# Side-chain substitutions in a minibinder against a ribbon-helix-helix protein

A surface that mixes hydrocarbon with hydroxyl groups, amides and charges poses a chemical problem: a binder has to cover the nonpolar parts without stripping water from polar groups that it cannot pair. The largely helical site on this target, a bacterial ribbon-helix-helix domain-containing protein, was such a surface.

Target sequence, possibly one domain of the protein: MCEIYSSTPPAEYEQITRSVRINGVVSSIRLERRFWNILDELAAAEKTSTGKFISTLHNEAYILHGEISNFASLLRVVCTTYLVNR

Starting minibinder, 83 residues: NSMEQFKHDLRVAAEALRKLEGVEVEDAEEKIRKIIKEMSPEEKESLKRILSNPEIREIYKFFDGGKYAQFVDLMLEIVKEEQ

Structure prediction before any mutation:
Amino acid sequence: MCEIYSSTPPAEYEQITRSVRINGVVSSIRLERRFWNILDELAAAEKTSTGKFISTLHNEAYILHGEISNFASLLRVVCTTYLVNR
Amino acid sequence: NSMEQFKHDLRVAAEALRKLEGVEVEDAEEKIRKIIKEMSPEEKESLKRILSNPEIREIYKFFDGGKYAQFVDLMLEIVKEEQ
């Protein structure tokens, strides 16, 4: 079915930039609307703000690898793993 | 159900995707086999459970031109072989 993928709403995958404070510095993160909604849900489930959740994740990733070359990709994996486990 | 299970699953999935950063679909099978071969049985079960969820493939079809949906398909196929 060549059209099965065209039925997915493109607006959910529109990239949205949100400002997040990480270690006292405001960073701009560009991520699809779908993933922002999932991050908001995940942060709420953890009883924290989305900004704090993202900042904690950033620091954990930096400790593990010494760098963060594709933080958006990591955030997407966090979101999909949350969806599987909810 | 616990935060520890989520963190374990996240570590497994994130490490697999990190190792595939920059890998082309044509080269993916060999790299995926190596990644899965290095996994413990528990990590393989975690990966299998994550990738069997049909929402994962749907979501990844729109990331990077659908490349990662193909990675998901390959990883699921290969991790099932490793049983």
């Amino acid at each position: 079915m060549c059209e099965i993928y065209s039925s997915t709403p493109p607006a959910e995958y529109e990239q949205i930039t949100r400002s997040v404070r990480i270690n006292g510095v405001v960073s701009s993160i560009r991520l699809e609307r779908r993933f922002w909604n999932i991050l908001d849900e995940l942060a709420a489930a953890e009883k924290t703000s989305t900004g704090k959740f993202i900042s904690t994740l950033h620091n954990e990733a930096y400790i593990l690898h010494g760098e963060i070359s594709n933080f958006a990709s990591l955030l997407r994996v966090v979101c999909t793993t949350y969806l599987v486990n909810r | 159900n616990s935060m520890e299970q989520f963190k374990h699953d996240l570590r497994v999935a994130a490490e697999a995707l990190r190792k595939l950063e920059g890998v082309e679909v044509e080269d993916a099978e060999e790299k995926i086999r190596k990644i899965i071969k290095e996994m413990s049985p528990e990590e393989k079960e975690s990966l299998k459970r994550i990738l069997s969820n049909p929402e994962i493939r749907e979501i990844y079809k729109f990331f990077d031109g659908g490349k990662y949906a193909q990675f998901v398909d390959l990883m699921l196929e290969i991790v099932k072989e490793e049983q």

Each design was compared with the template, meaning the best design up to that point. All structures and binding outcomes here came from computation, and none was measured.

Design 1. E21F put an aromatic ring in place of a binder loop glutamate that grazed target N70 and S73. Predicted binding was about the same, and the starting design remained the template. The phenylalanine lay against target S69 and N70, small polar residues that probably offered a ring little hydrophobic surface to bury.

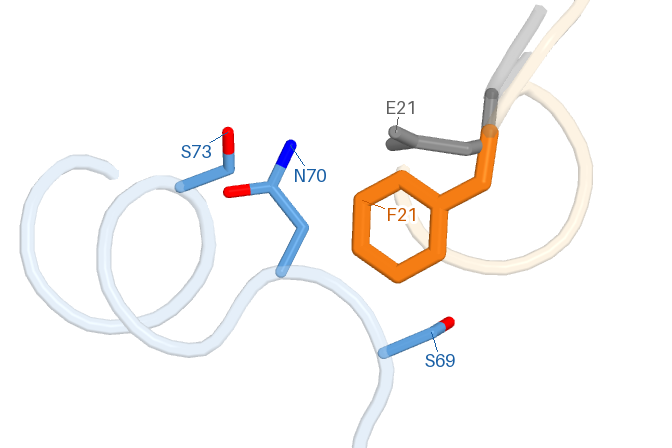
E21F beside target S69, N70 and S73, with the old side chain in gray, the new one in orange and target residues in blue. In every panel, a dashed line is a polar contact in that particular model; some don't hold up in repeat predictions, and the text doesn't count them.

Design 2. Y60T shortened a tyrosine in binder helix 4 that made only light contact with target R76, V77 and T80. Predicted affinity fell sharply, and the substitution was dropped. The variant could not be placed reliably on the target, so its contacts gave no explanation. The tyrosine may have filled space or supported its helix in a way that a short, branched threonine could not.

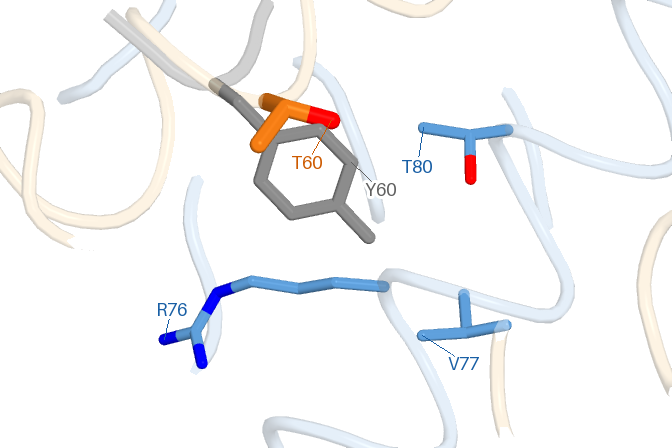
Y60T laid onto the template's pose, with target R76, V77 and T80.

Design 3. F63V exchanged a binder loop phenylalanine, which rested on target R76, for a smaller hydrophobic residue. Predicted binding was stronger, and this design became the template. V63 touched target F35 as well as R76. Nearby, binder Y60 settled against R76, while binder I59 gained target R34 and left T80. Removing the bulky ring probably let the loop and helix 4 seat more comfortably.

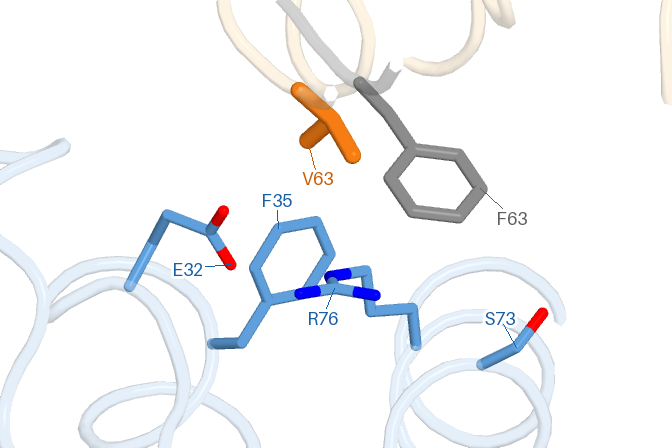
F63V with target E32, F35, S73 and R76.

Design 4. I50W enlarged an isoleucine in binder helix 3 that leaned on target V84. The result was a predicted gain, and W50 was carried forward with V63. The tryptophan kept the V84 contact, spread over target T80 and T81, and hydrogen-bonded to both. An indole combines a broad nonpolar face with an NH donor, which plausibly suited threonines, since each carries both a methyl and a hydroxyl group.

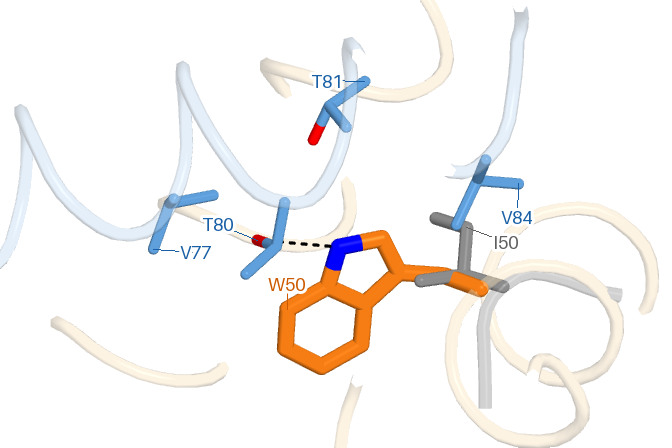
I50W with target V77, T80, T81 and V84.

Design 5. E21Q removed the charge from the binder loop glutamate, which in this template hydrogen-bonded to target S69. Predicted affinity hardly moved, so E21 stayed. Glutamine made the same bond, suggesting that it did not require a charge. Elsewhere, binder I59 shifted from target R34 to T80 and binder F62 reached target P9, with no net benefit.

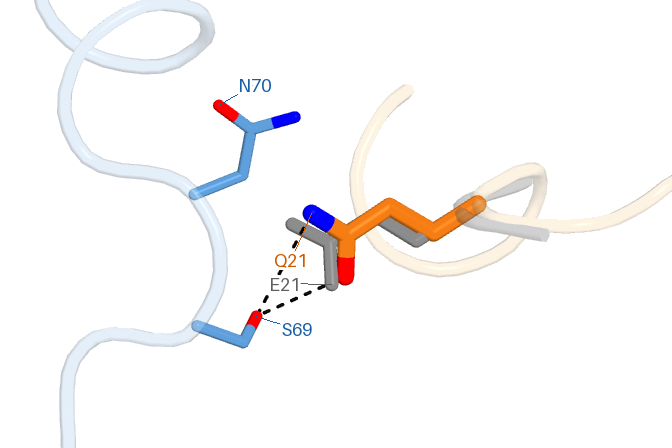
E21Q with target S69 and N70.

Design 6. L10Y placed a tyrosine in binder helix 1, where leucine nestled against target V77 and V78. A large predicted loss followed, and the template kept L10. No dependable bound arrangement emerged. A likely reading is that the two valines suited a compact aliphatic partner, leaving neither room for a rigid ring nor a partner for its hydroxyl.

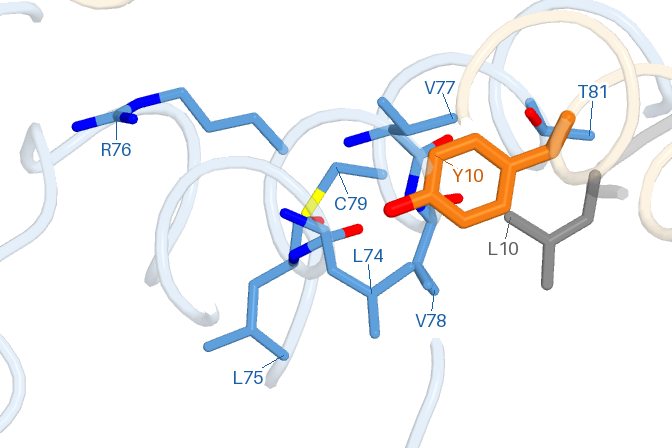
L10Y laid onto the template's pose, with target L74, V77, V78, T81 and their neighbours.

Design 7. V63I added one carbon to the binder valine that contacted target F35 and R76. Predicted binding was essentially unchanged, and valine was retained. Isoleucine held both contacts and extended to target Y13 and E32, while binder I59 regained target T80. Either branched aliphatic residue seemed to fit here, and touching more of the target brought no evident advantage.

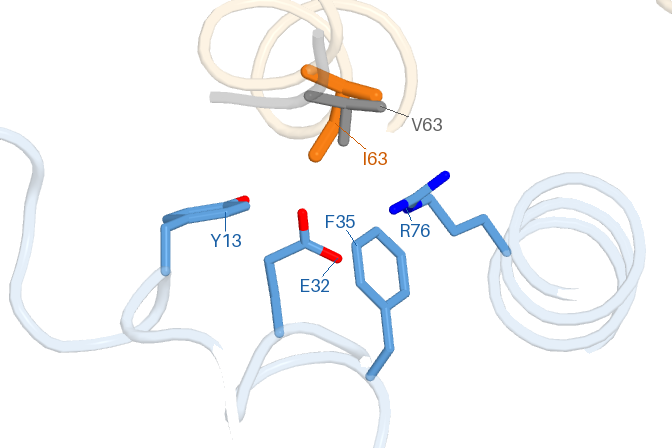
V63I with target Y13, E32, F35 and R76.

Design 8. F6Y added a hydroxyl to a ring in binder helix 1 that lay on target T81 and Y82. There was no clear predicted gain or loss, and F6 stayed. The tyrosine preserved that packing, reached target N85 and hydrogen-bonded to the backbone of target V78. The new bond may only have repaid the cost of taking the hydroxyl out of water.

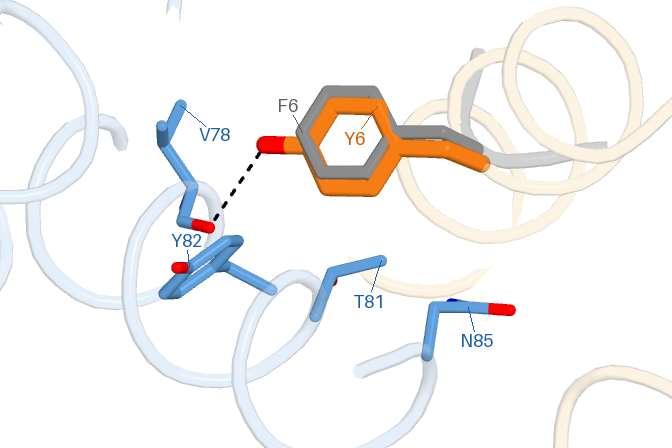
F6Y with target V78, T81, Y82 and N85.

Design 9. D9H replaced the aspartate in binder helix 1 that hydrogen-bonded to target N85. Predicted affinity held level, leaving the template as it was. Histidine merely brushed target T81 and N85, and binder W50 lost its hold on T81, but binder K7 formed a salt bridge with target E60. These changes may have cancelled, or the bond to N85 may have been worth little.

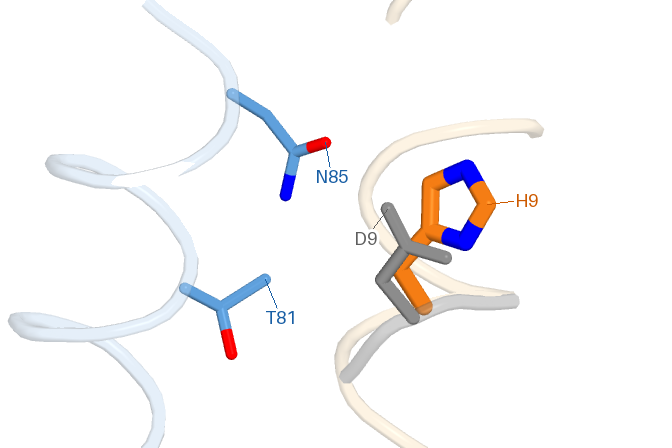
D9H with target T81 and N85.

Design 10. W50F and I59L were made together. Binder W50 had covered target T80, T81 and V84 and hydrogen-bonded to both threonines, while I59 in helix 4 had rested on target R34 and F35. Predicted binding was much weaker, and neither substitution was kept. F50 still touched the threonines but lost V84 and the hydrogen bonds, whereas L59 added target I38, T80 and L83 to the old contacts. Loss of the indole was a plausible cause, although this pair alone could not separate the two effects.

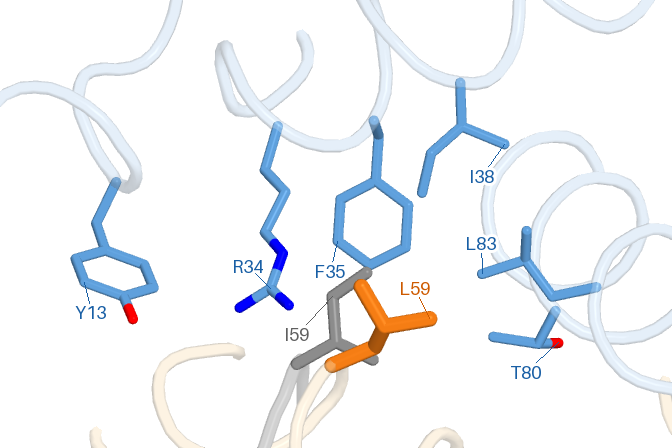
I59L with target Y13, R34, F35, I38, T80 and L83.

Design 11. D9Q and E58F removed two acidic binder residues: the aspartate bonded to target N85, and a helix 4 glutamate that skimmed target Y13. Predicted affinity dropped steeply, and the pair was discarded. The modelled complex was too uncertain to yield contacts. The earlier tolerance of histidine at position 9 cast some suspicion on E58F, but glutamine is a different residue, and neither substitution was tested alone.

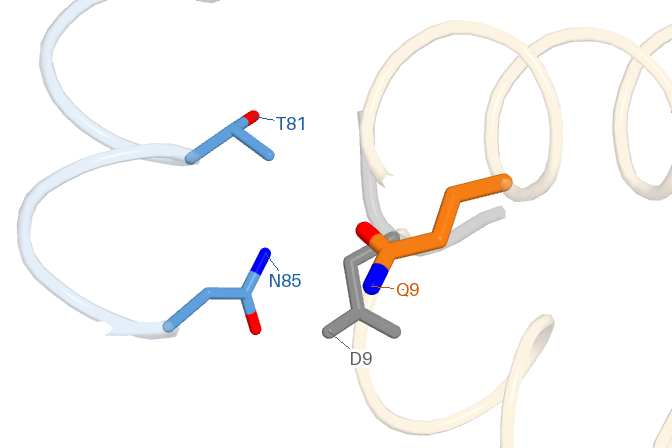
D9Q laid onto the template's pose, with target T81 and N85.

Design 12. I56V and F62G trimmed two side chains of binder helix 4, an isoleucine lying on target T80 and V84 and a phenylalanine lying on target Y13. Predicted affinity rose, and both substitutions entered the template. V56 kept only T80, G62 made slight contact with target Y13 and E32, and binder W50 let go of target T81. However, a backbone hydrogen bond appeared between binder E58 and target Y13. Removing the ring may have allowed a closer approach there, though the gain could not be assigned to either substitution.

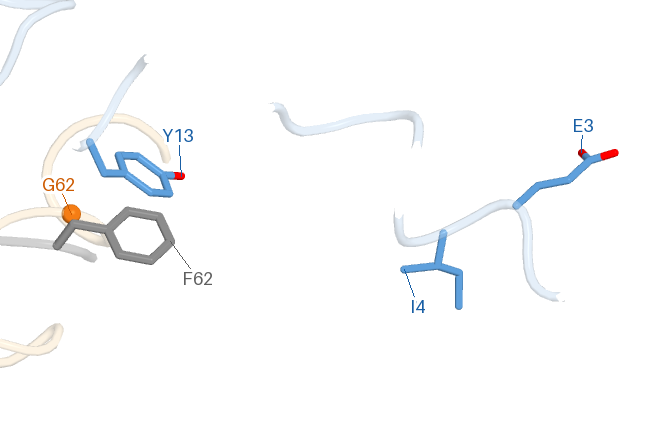
F62G with target E3, I4 and Y13.

Design 13. E21W introduced a tryptophan at the binder loop glutamate, now only loosely in touch with target S69 and N70. Predicted binding was weaker, so E21 remained. W21 lay against target N70 and S73 and hydrogen-bonded to S73, while binder E15, L17 and W50 picked up target H65, V77 and T81, respectively. These added contacts did not explain the loss. Since phenylalanine had been tolerated, the still larger indole may have been awkward to accommodate beside this polar patch.

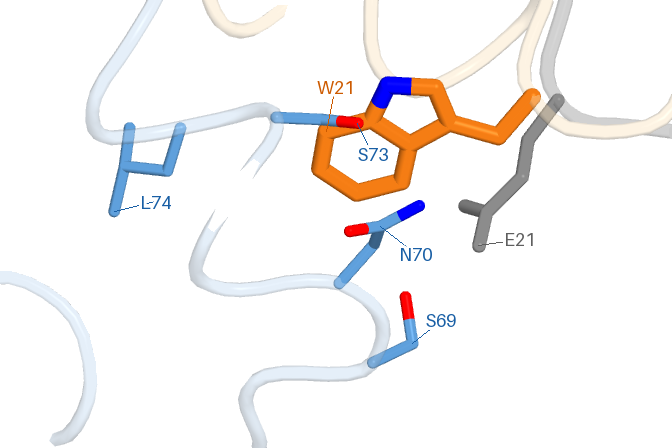
E21W with target S69, N70, S73 and L74.

Design 14. Y60E put a carboxylate in place of the binder tyrosine, which by now sat against target R76 and T80. The predicted loss was large, and Y60 was retained. Despite the nearby arginine, glutamate formed no salt bridge and scarcely reached T80. The backbone bond between binder E58 and target Y13 disappeared, as did the contacts of binder A14 and V63 with target V77 and R76. Binder L10 and E55 did gain target T81 and L83. Together with Y60T, this suggested that the position needed the ring's bulk and flat face.

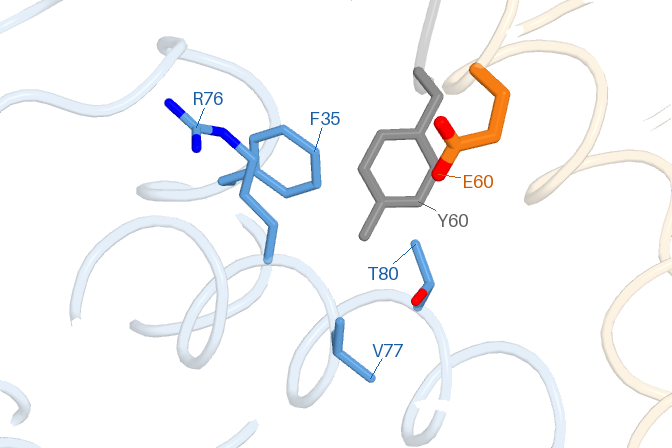
Y60E with target F35, R76, V77 and T80.

Design 15. E82M changed a glutamate in binder helix 5 that had no persistent contact with the target. Predicted binding stayed much as before, and the substitution was not adopted. Methionine found no lasting partner either, as expected for a position away from the interface.

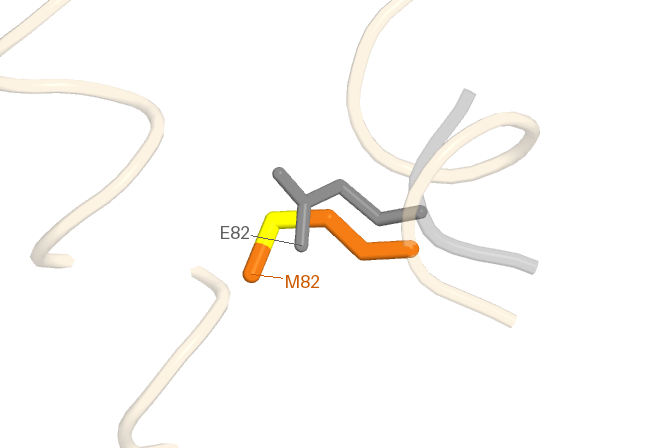
E82M, with no target residue close enough to be drawn.

Design 16. L51A cut back a leucine in binder helix 3 that adjoined W50 but did not itself engage the target consistently. Predicted affinity was similar, and L51 stayed. Alanine also remained clear of the target. Consecutive residues in a helix point about 100 degrees apart, which probably explains how one could be at the interface while its neighbour mattered little.

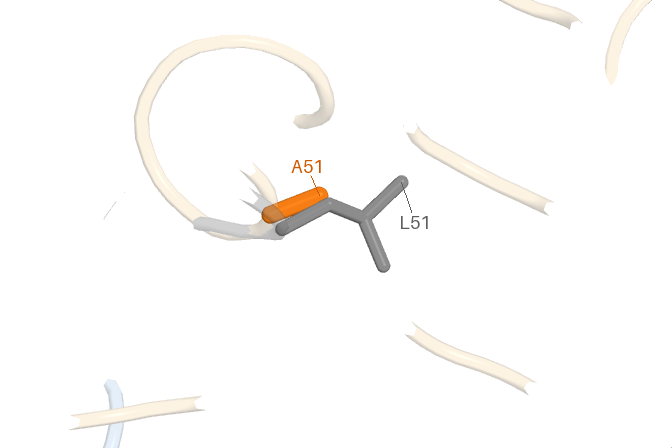
L51A, with no target residue near enough to appear.

Design 17. I59L, this time alone, moved the branch point of the binder side chain that rested on target R34 and F35. The predicted effect was neutral, and the template kept isoleucine. Leucine held both contacts and added target I38, while binder E55 reached target L83. This tolerance pointed to W50F as the likelier source of the loss in design 10, although the template had changed in between.

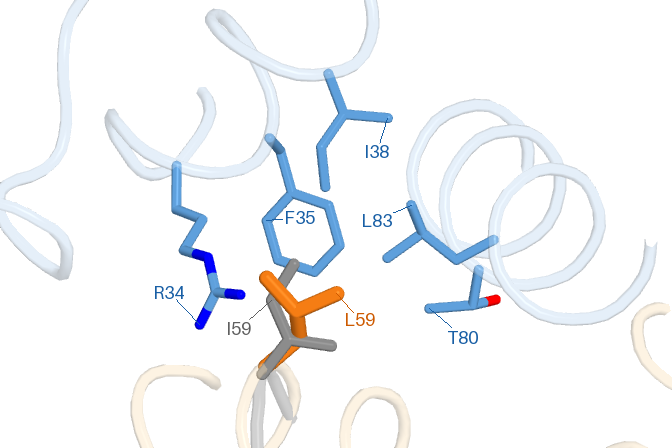
I59L with target R34, F35, I38, T80 and L83.

Design 18. I59D set a short, charged residue where the same isoleucine met target R34 and F35. Predicted binding became far weaker, and the substitution was rejected. No trustworthy pose was obtained. Because leucine had served as well as isoleucine, the position probably needed hydrocarbon against F35 and the nonpolar stem of R34. Attraction to the arginine was apparently too little to pay for burying a carboxylate.

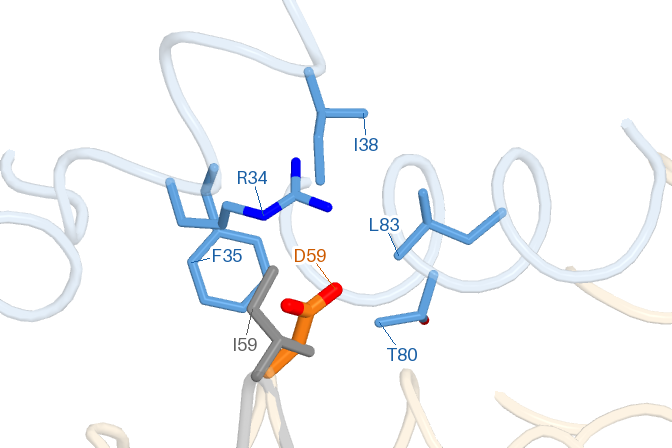
I59D laid onto the template's pose, with target R34, F35, I38, T80 and L83.

Design 19. F6V and E55D shortened the binder ring that covered target T81 and Y82 and a helix 4 glutamate that formed salt bridges with target R34 and R86. Predicted affinity showed little change, and neither substitution was carried forward. The binder shifted, leaving V6 against target N85 and D55 just grazing V84. Binder D9 lost its bond to N85, and W50 lost its bond to target T80 and its packing against V84. In exchange, binder L10 and L17 met target T81 and V77, and binder R18 hydrogen-bonded to target S69. These new helix 1 contacts may have compensated, so the result did not show that the old ones were unimportant.

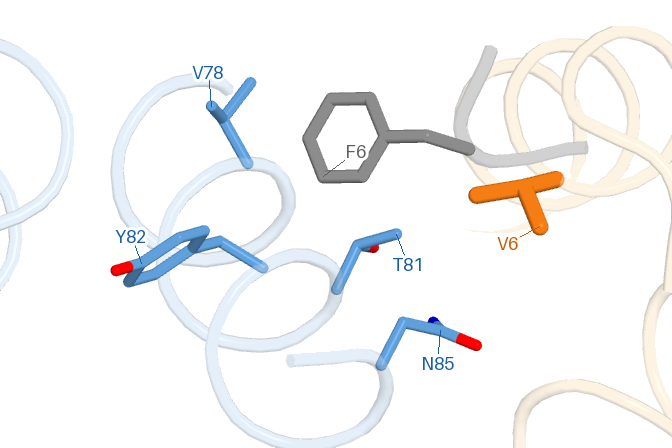
F6V with target V78, T81, Y82 and N85.

The best design overall was design 12, which carried I50W, I56V, F62G and F63V. Its predicted binding was far stronger than that of the start, and its interface was modelled with confidence.

Final sequence: NSMEQFKHDLRVAAEALRKLEGVEVEDAEEKIRKIIKEMSPEEKESLKRWLSNPEVREIYKGVDGGKYAQFVDLMLEIVKEEQ

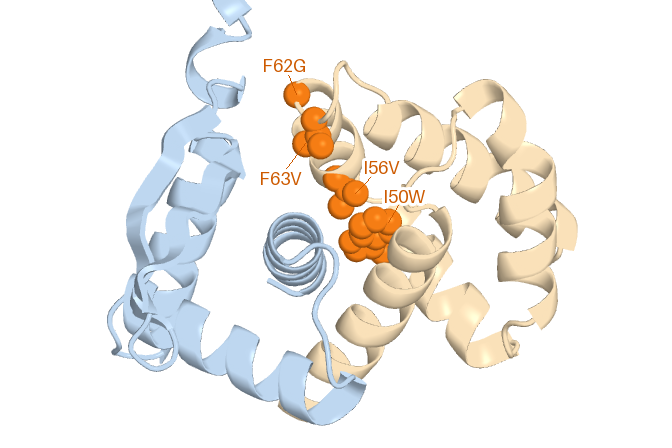
The whole final complex, with the target in pale blue, the binder in pale orange and the side chains that differ from the start as orange spheres.

The predictions favored a binder that covered the target's helical stretch from R76 to N85 and the adjoining Y13, R34 and F35 with well-fitted, mostly nonpolar side chains. Binder position 50 did best with tryptophan, which could pack against target T80 and V84 while donating a hydrogen bond. Position 60 called for tyrosine against target R76 and T80, position 10 for leucine against V77 and V78, and position 59 for isoleucine or leucine against R34 and F35. Around the end of helix 4, less bulk was preferred: valine or isoleucine at 63, and glycine at 62 when paired with valine at 56. Binder F6, D9, E55 and E58 supplied further packing and polar contacts, although the first three could each be replaced in at least one design without a predicted cost.

The predictions disfavored acidic residues at binder positions 59 and 60, even with target arginines close by, as well as threonine at 60, tyrosine at 10 and tryptophan at 21. They also argued against combining D9Q with E58F, and probably against phenylalanine at 50. Substitutions away from the interface brought no predicted benefit, and extra contacts alone were a poor guide to predicted affinity.